# Mutating a nanobody against MORN repeat-containing protein 3

Target, MORN repeat-containing protein 3 from Sauria (possibly one domain of it): MPIVKYPRRVDPLWHEWDRKAQKCGLRHTVYAVNGDRYIGEWLDNVKHGKGTQIWKKSGAIYSGDWKFGKRDGFGTYSIPDPVTKDYKKVYSGWWKNDKMWGYGVKFYSEGEYFEGEWAWGKRHGWGRMYYKDGAIYEGQWSEDKPGGQGMFRCKNENRYEGSWKDGKKHGPGKFIYLDTGQVYDGYWVADIPKCGTMIDFGRDEAPMPTQYPIPKVELADPDGVLEEAVLILQNAELFTSQPQKERG

Starting nanobody (VHH): QVQLVETGGGLVQAGGSLRLSCAASGNTRHVRVMGWYRQAPGKQRELVAAIAFSGRKNYADSVQGRFTISRDNAKNAVYLQMNSLTPEDTAVYFCNAFSFDYRSRFRFYDYWGQGTQVTVSS

The site spanned two surfaces of the target. The nanobody's CDR3 lay across strands and loops around target Y187 and reached a helical stretch bearing D223, E227, E228, V230 and L231, which CDR1 and CDR2 also touched. Residues are numbered sequentially along each chain, not by an antibody scheme.

Every structure and binding outcome here was computed, not measured. Each variant was compared with its parent, the best design up to that point.

## R105G and F108I

In CDR3, binder R105 rested against target P172 and formed a salt bridge with D185, while binder F108 lay against target H170, G171, Y187 and V189. The double variant was predicted to bind far less strongly than the parent and had no reliable pose. Losing either the charge pair or the broad aromatic face could have been responsible.

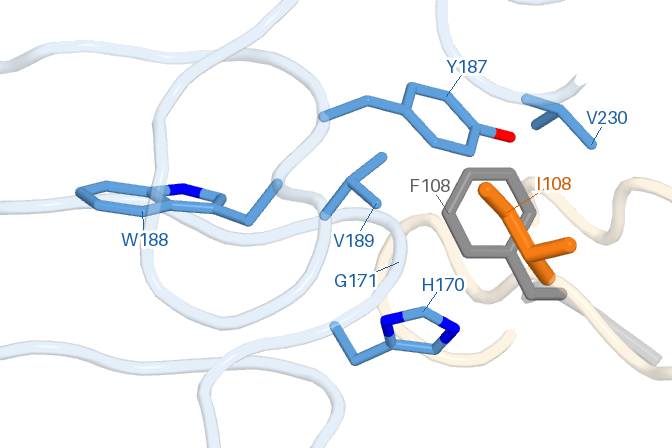
F108I overlaid on the parent's pose near target H170, Y187 and V189, with the old side chain gray, the new one orange and target residues blue. In every panel, a dashed line is a polar contact in that particular model; the description keeps to bonds found in a majority of the models.

## R105P

Proline alone replaced binder R105, the partner of target D185. The prediction was that recognition would deteriorate sharply, and the binder could not be placed with confidence. Proline cannot form a salt bridge, and it also restricts the loop's backbone.

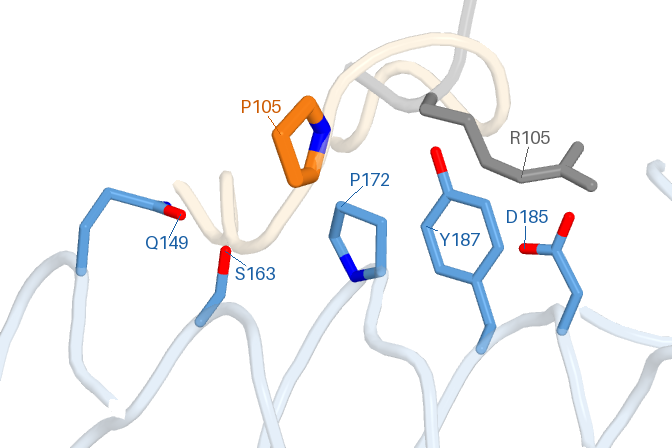
R105P overlaid on the parent's pose near target P172, D185 and Y187.

## R105F

Phenylalanine was tried at the same position, beside target P172 and D185. Checked in silico, it looked like a major downgrade, again without a dependable pose. Since a bulky side chain fared as poorly as proline, arginine's charge and hydrogen bonding were probably what mattered.

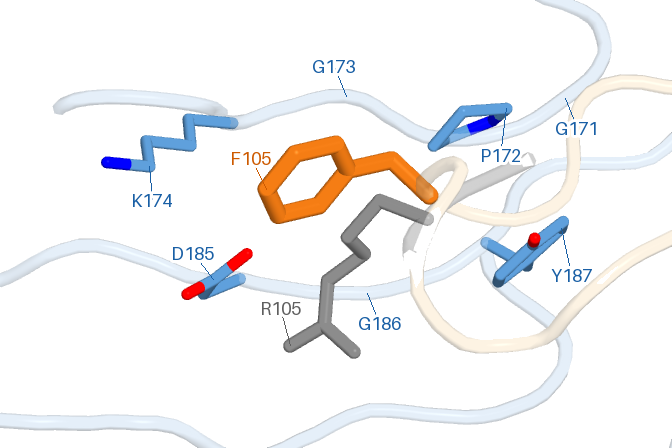
R105F overlaid on the parent's pose near target P172, D185 and Y187.

## F106T

Binder F106, also in CDR3, made a backbone hydrogen bond to target Y187. With threonine in its place, the binder was predicted to outperform the parent by a wide margin, and this variant became the new parent.

The hydrogen bond survived, while binder framework residues Y37 and W112 lost contact with target F239. These changes do not explain the gain, though they suggest that the phenyl ring was dispensable.

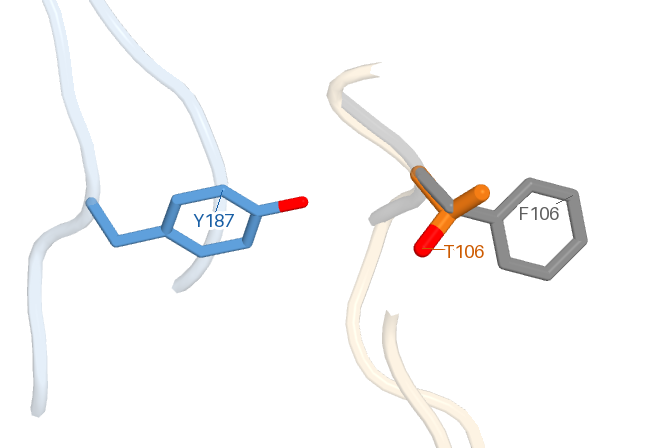
F106T beside target Y187.

## F100H

Binder F100, in CDR3, sat against target D223, L226 and E227. The model estimated that histidine greatly diminished binding, and it gave no trustworthy pose. A smaller, more polar ring may be a poor cover for L226 and the hydrocarbon portions of the acidic side chains.

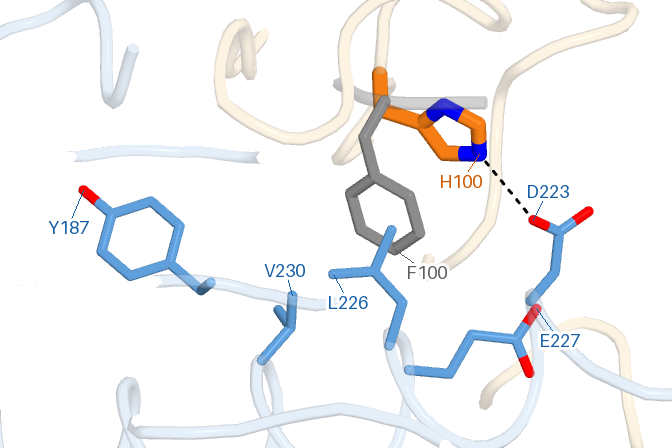
F100H among target Y187, D223, L226, E227 and V230.

## R32K and F100E

Binder R32, in CDR1, touched target D223 and E227 and formed a salt bridge with D223. It was mutated along with F100, which shared both neighbors. In the model, this variant seemed to bind far less strongly than the parent, and its placement was uncertain. Lysine kept the positive charge, but glutamate brought a negative one toward two target acids. Repulsion is plausible, although neither mutation was tested alone.

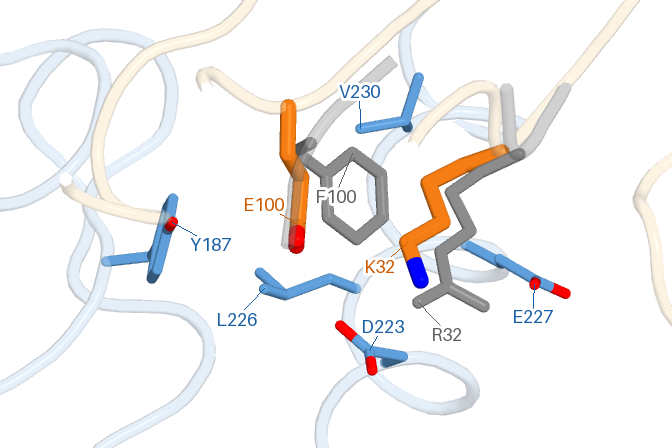
R32K and F100E overlaid on the parent's pose near target D223, L226 and E227.

## R56L

Binder R56, in CDR2, lay along target E228 and L231 and formed a salt bridge with E228. With leucine there, recognition was expected to deteriorate severely, and no convincing pose emerged. Leucine could in principle suit L231, so the lost pairing with E228 is the likelier cause.

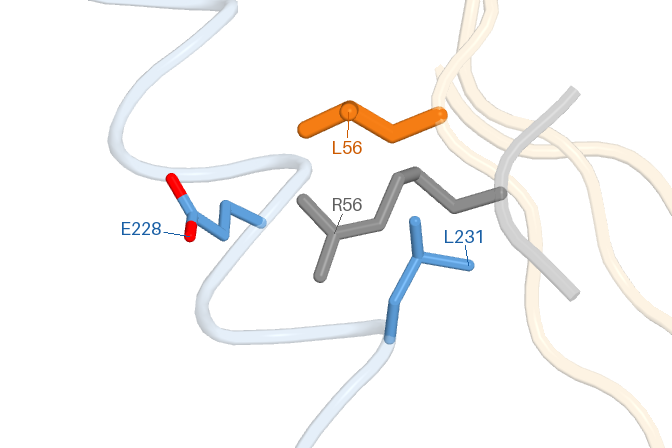
R56L beside target E228 and L231.

## A52V

The small CDR2 residue A52 touched target E227. Checked computationally, valine looked like a steep downgrade. The binder adopted a different pose, in which V52 met target E117, outside the original site. The two extra methyl groups may not have fitted against the helix.

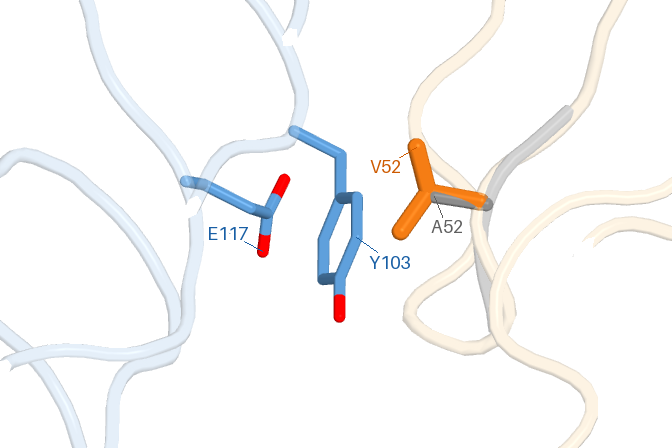
A52V near target Y103 and E117, with the parent laid onto the new pose.

## V33G and S54G

Binder V33, in CDR1, only grazed target E227, V230, L231 and Q234, and S54, in CDR2, only brushed E227. With both glycines in place, the binder was predicted to underperform the parent badly and had no well-defined pose. Such light contacts hardly explain so large a loss. Glycine may have loosened either loop.

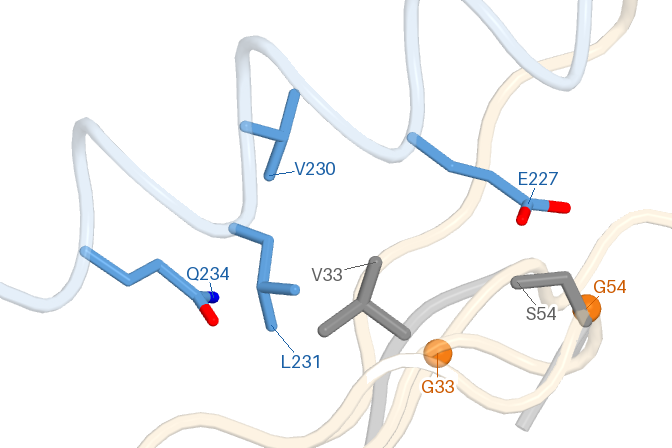
V33G and S54G overlaid on the parent's pose near target E227, V230, L231 and Q234.

## F100E and F108Y

Both mutations replaced CDR3 rings: F100 against target D223, L226 and E227, and F108 against H170, G171, Y187 and V189. The model estimated that the pair cut binding heavily, leaving the pose unresolved. Glutamate again faced an acidic surface, which could account for the result, so little was learned about tyrosine's added hydroxyl.

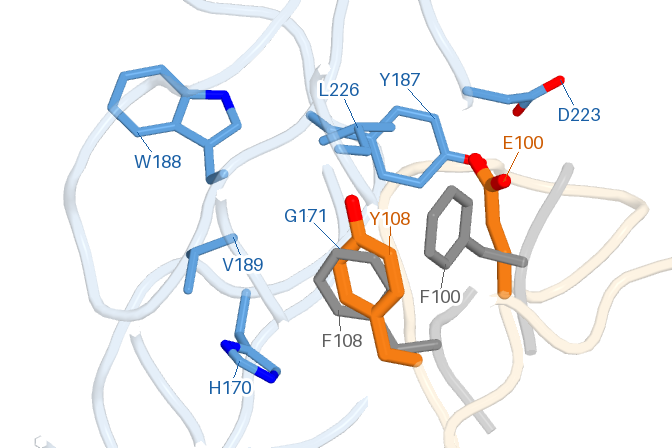
F100E and F108Y overlaid on the parent's pose near target H170, Y187, V189, D223 and L226.

## V33I and T106L

Binder V33, in slight contact with the target helix, was lengthened by one carbon, and T106, whose backbone bonded to target Y187, became leucine. This variant appeared in the predictions to bind more strongly than the parent, and it was carried forward.

I33 now nestled against target E227, V230 and L231, and L106 kept the backbone bond. Binder S54 gained a hydrogen bond to E227 and binder R107 gained contact with P172, while binder N58 no longer leaned on L231. Better filling along the helix is a reasonable inference, but the credit cannot be assigned to either mutation alone.

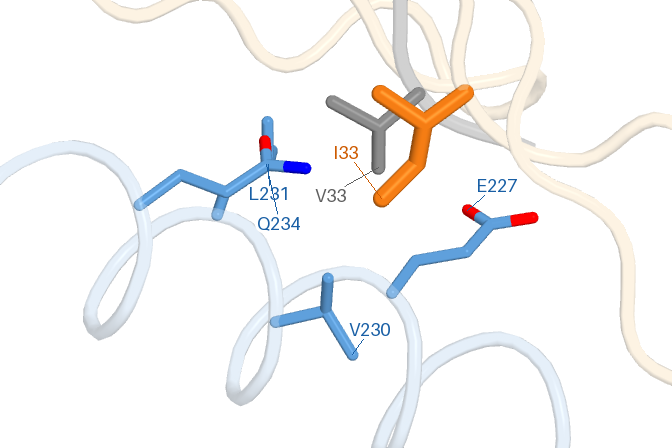
V33I beside target E227, V230, L231 and Q234.

## F98R

Binder F98, in CDR3, rested on target V230. Should arginine replace it, the model indicated, recognition would deteriorate drastically. No credible pose was found. A charge is probably unwelcome against this nonpolar spot, and nearby target K165 may have added repulsion.

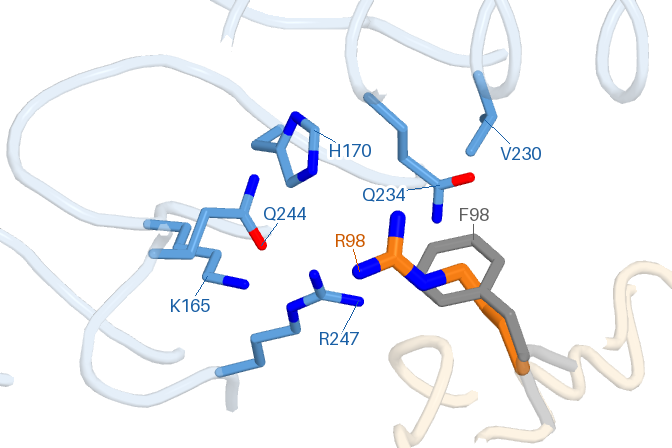
F98R overlaid on the parent's pose near target K165, H170, V230 and Q234.

## I33L and R105I

Binder I33 contacted target E227, V230 and L231. In this parent, binder R105 touched target P172 and held D185 through both a salt bridge and a hydrogen bond to its backbone. Evaluated in silico, the pair looked like a severe downgrade, with no secure placement. Removing R105 had been costly before, so leucine at 33 could not be judged separately.

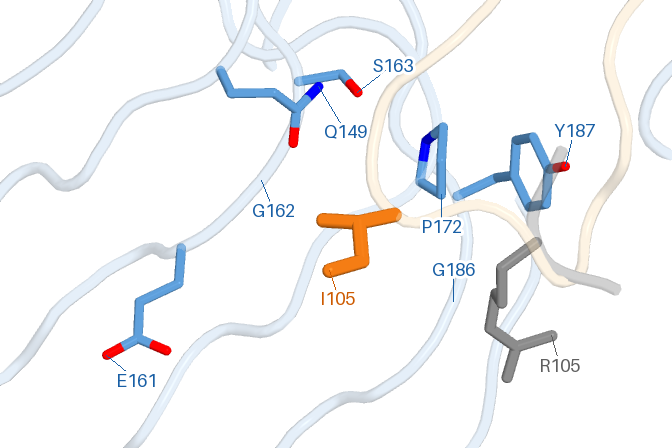
R105I overlaid on the parent's pose near target S163, P172 and Y187.

## F108Q

Binder F108 now reached target V230 as well as H170, G171, Y187 and V189. With glutamine in place, the binder was predicted to fall far short of the parent, and its pose was unreliable. This single mutation showed that the position mattered in its own right, probably because a flexible polar amide cannot replace a flat ring in a largely nonpolar pocket.

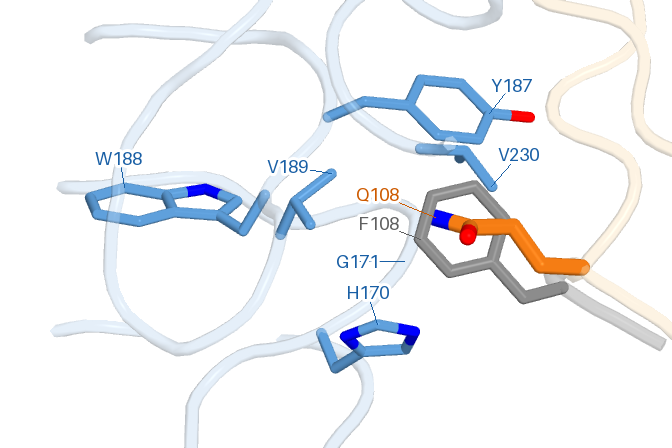
F108Q among target H170, G171, Y187, V189 and V230.

## Y59F and F108I

Binder Y59, in CDR2, made only glancing contact with target N235, whereas F108 occupied the pocket beside Y187 and V189. The model estimated that mutating both greatly weakened binding, and it could not position the binder confidently. F108I is the likelier cause, since isoleucine is hydrophobic but lacks the ring's size and shape. Y59F was not tested alone.

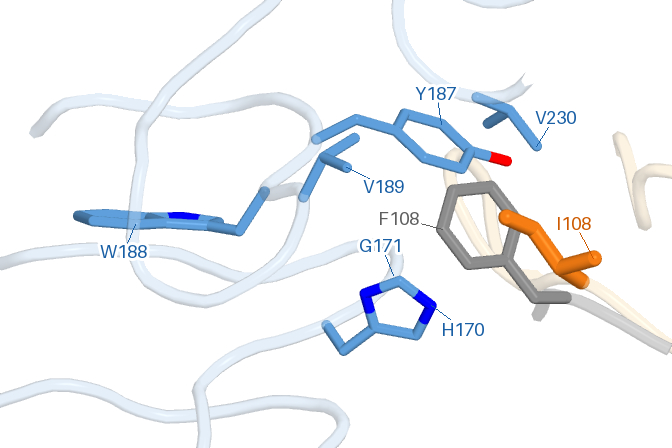
F108I overlaid on the parent's pose near target H170, Y187, V189 and V230.

## R105G and F108I on the I33/L106 parent

This pair again altered binder R105, at target D185, and binder F108, in the pocket beside Y187. The variant seemed, by computation, to bind far less strongly than the parent and lacked a believable pose. The improvements elsewhere apparently could not make up for losing these side chains.

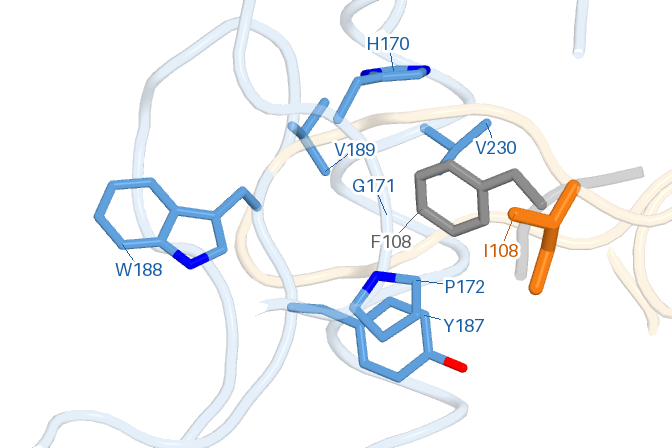
F108I overlaid on the parent's pose near target H170, P172, Y187 and V189.

## The best design and what the target wants

The best design carried V33I and F106L, the latter reached by way of threonine. It had a confidently modelled interface and was predicted to bind far better than the starting nanobody.

Its sequence: QVQLVETGGGLVQAGGSLRLSCAASGNTRHVRIMGWYRQAPGKQRELVAAIAFSGRKNYADSVQGRFTISRDNAKNAVYLQMNSLTPEDTAVYFCNAFSFDYRSRLRFYDYWGQGTQVTVSS

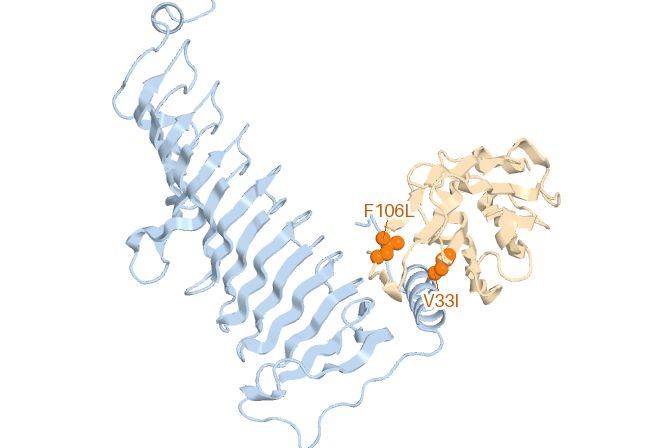
The whole final complex, with the target pale blue, the binder pale orange and side chains that differ from the start as orange spheres.

The predictions favored arginines facing the target's acids: binder R105 at D185 and binder R56 at E228. Binder R32 paired similarly with D223 and E227, though it was never changed alone. They also favored phenylalanine at binder 98 against V230, at 100 against L226 and its neighbors, and at 108 in the pocket formed by H170, G171, Y187, V189 and V230. Binder Y102, with its broad contacts from Y187 to L226, and the backbone bond from binder D101 to Y187 were retained but untested.

The room for change lay at binder 106, whose backbone bonded to Y187 with phenylalanine, threonine or leucine, and apparently at 33, where isoleucine fitted against the helix. The predictions argued against enlarging A52, removing the charge at 56 or 105, putting polar or charged side chains in place of the rings at 98, 100 and 108, and, more tentatively, bringing an acid close to target D223 and E227.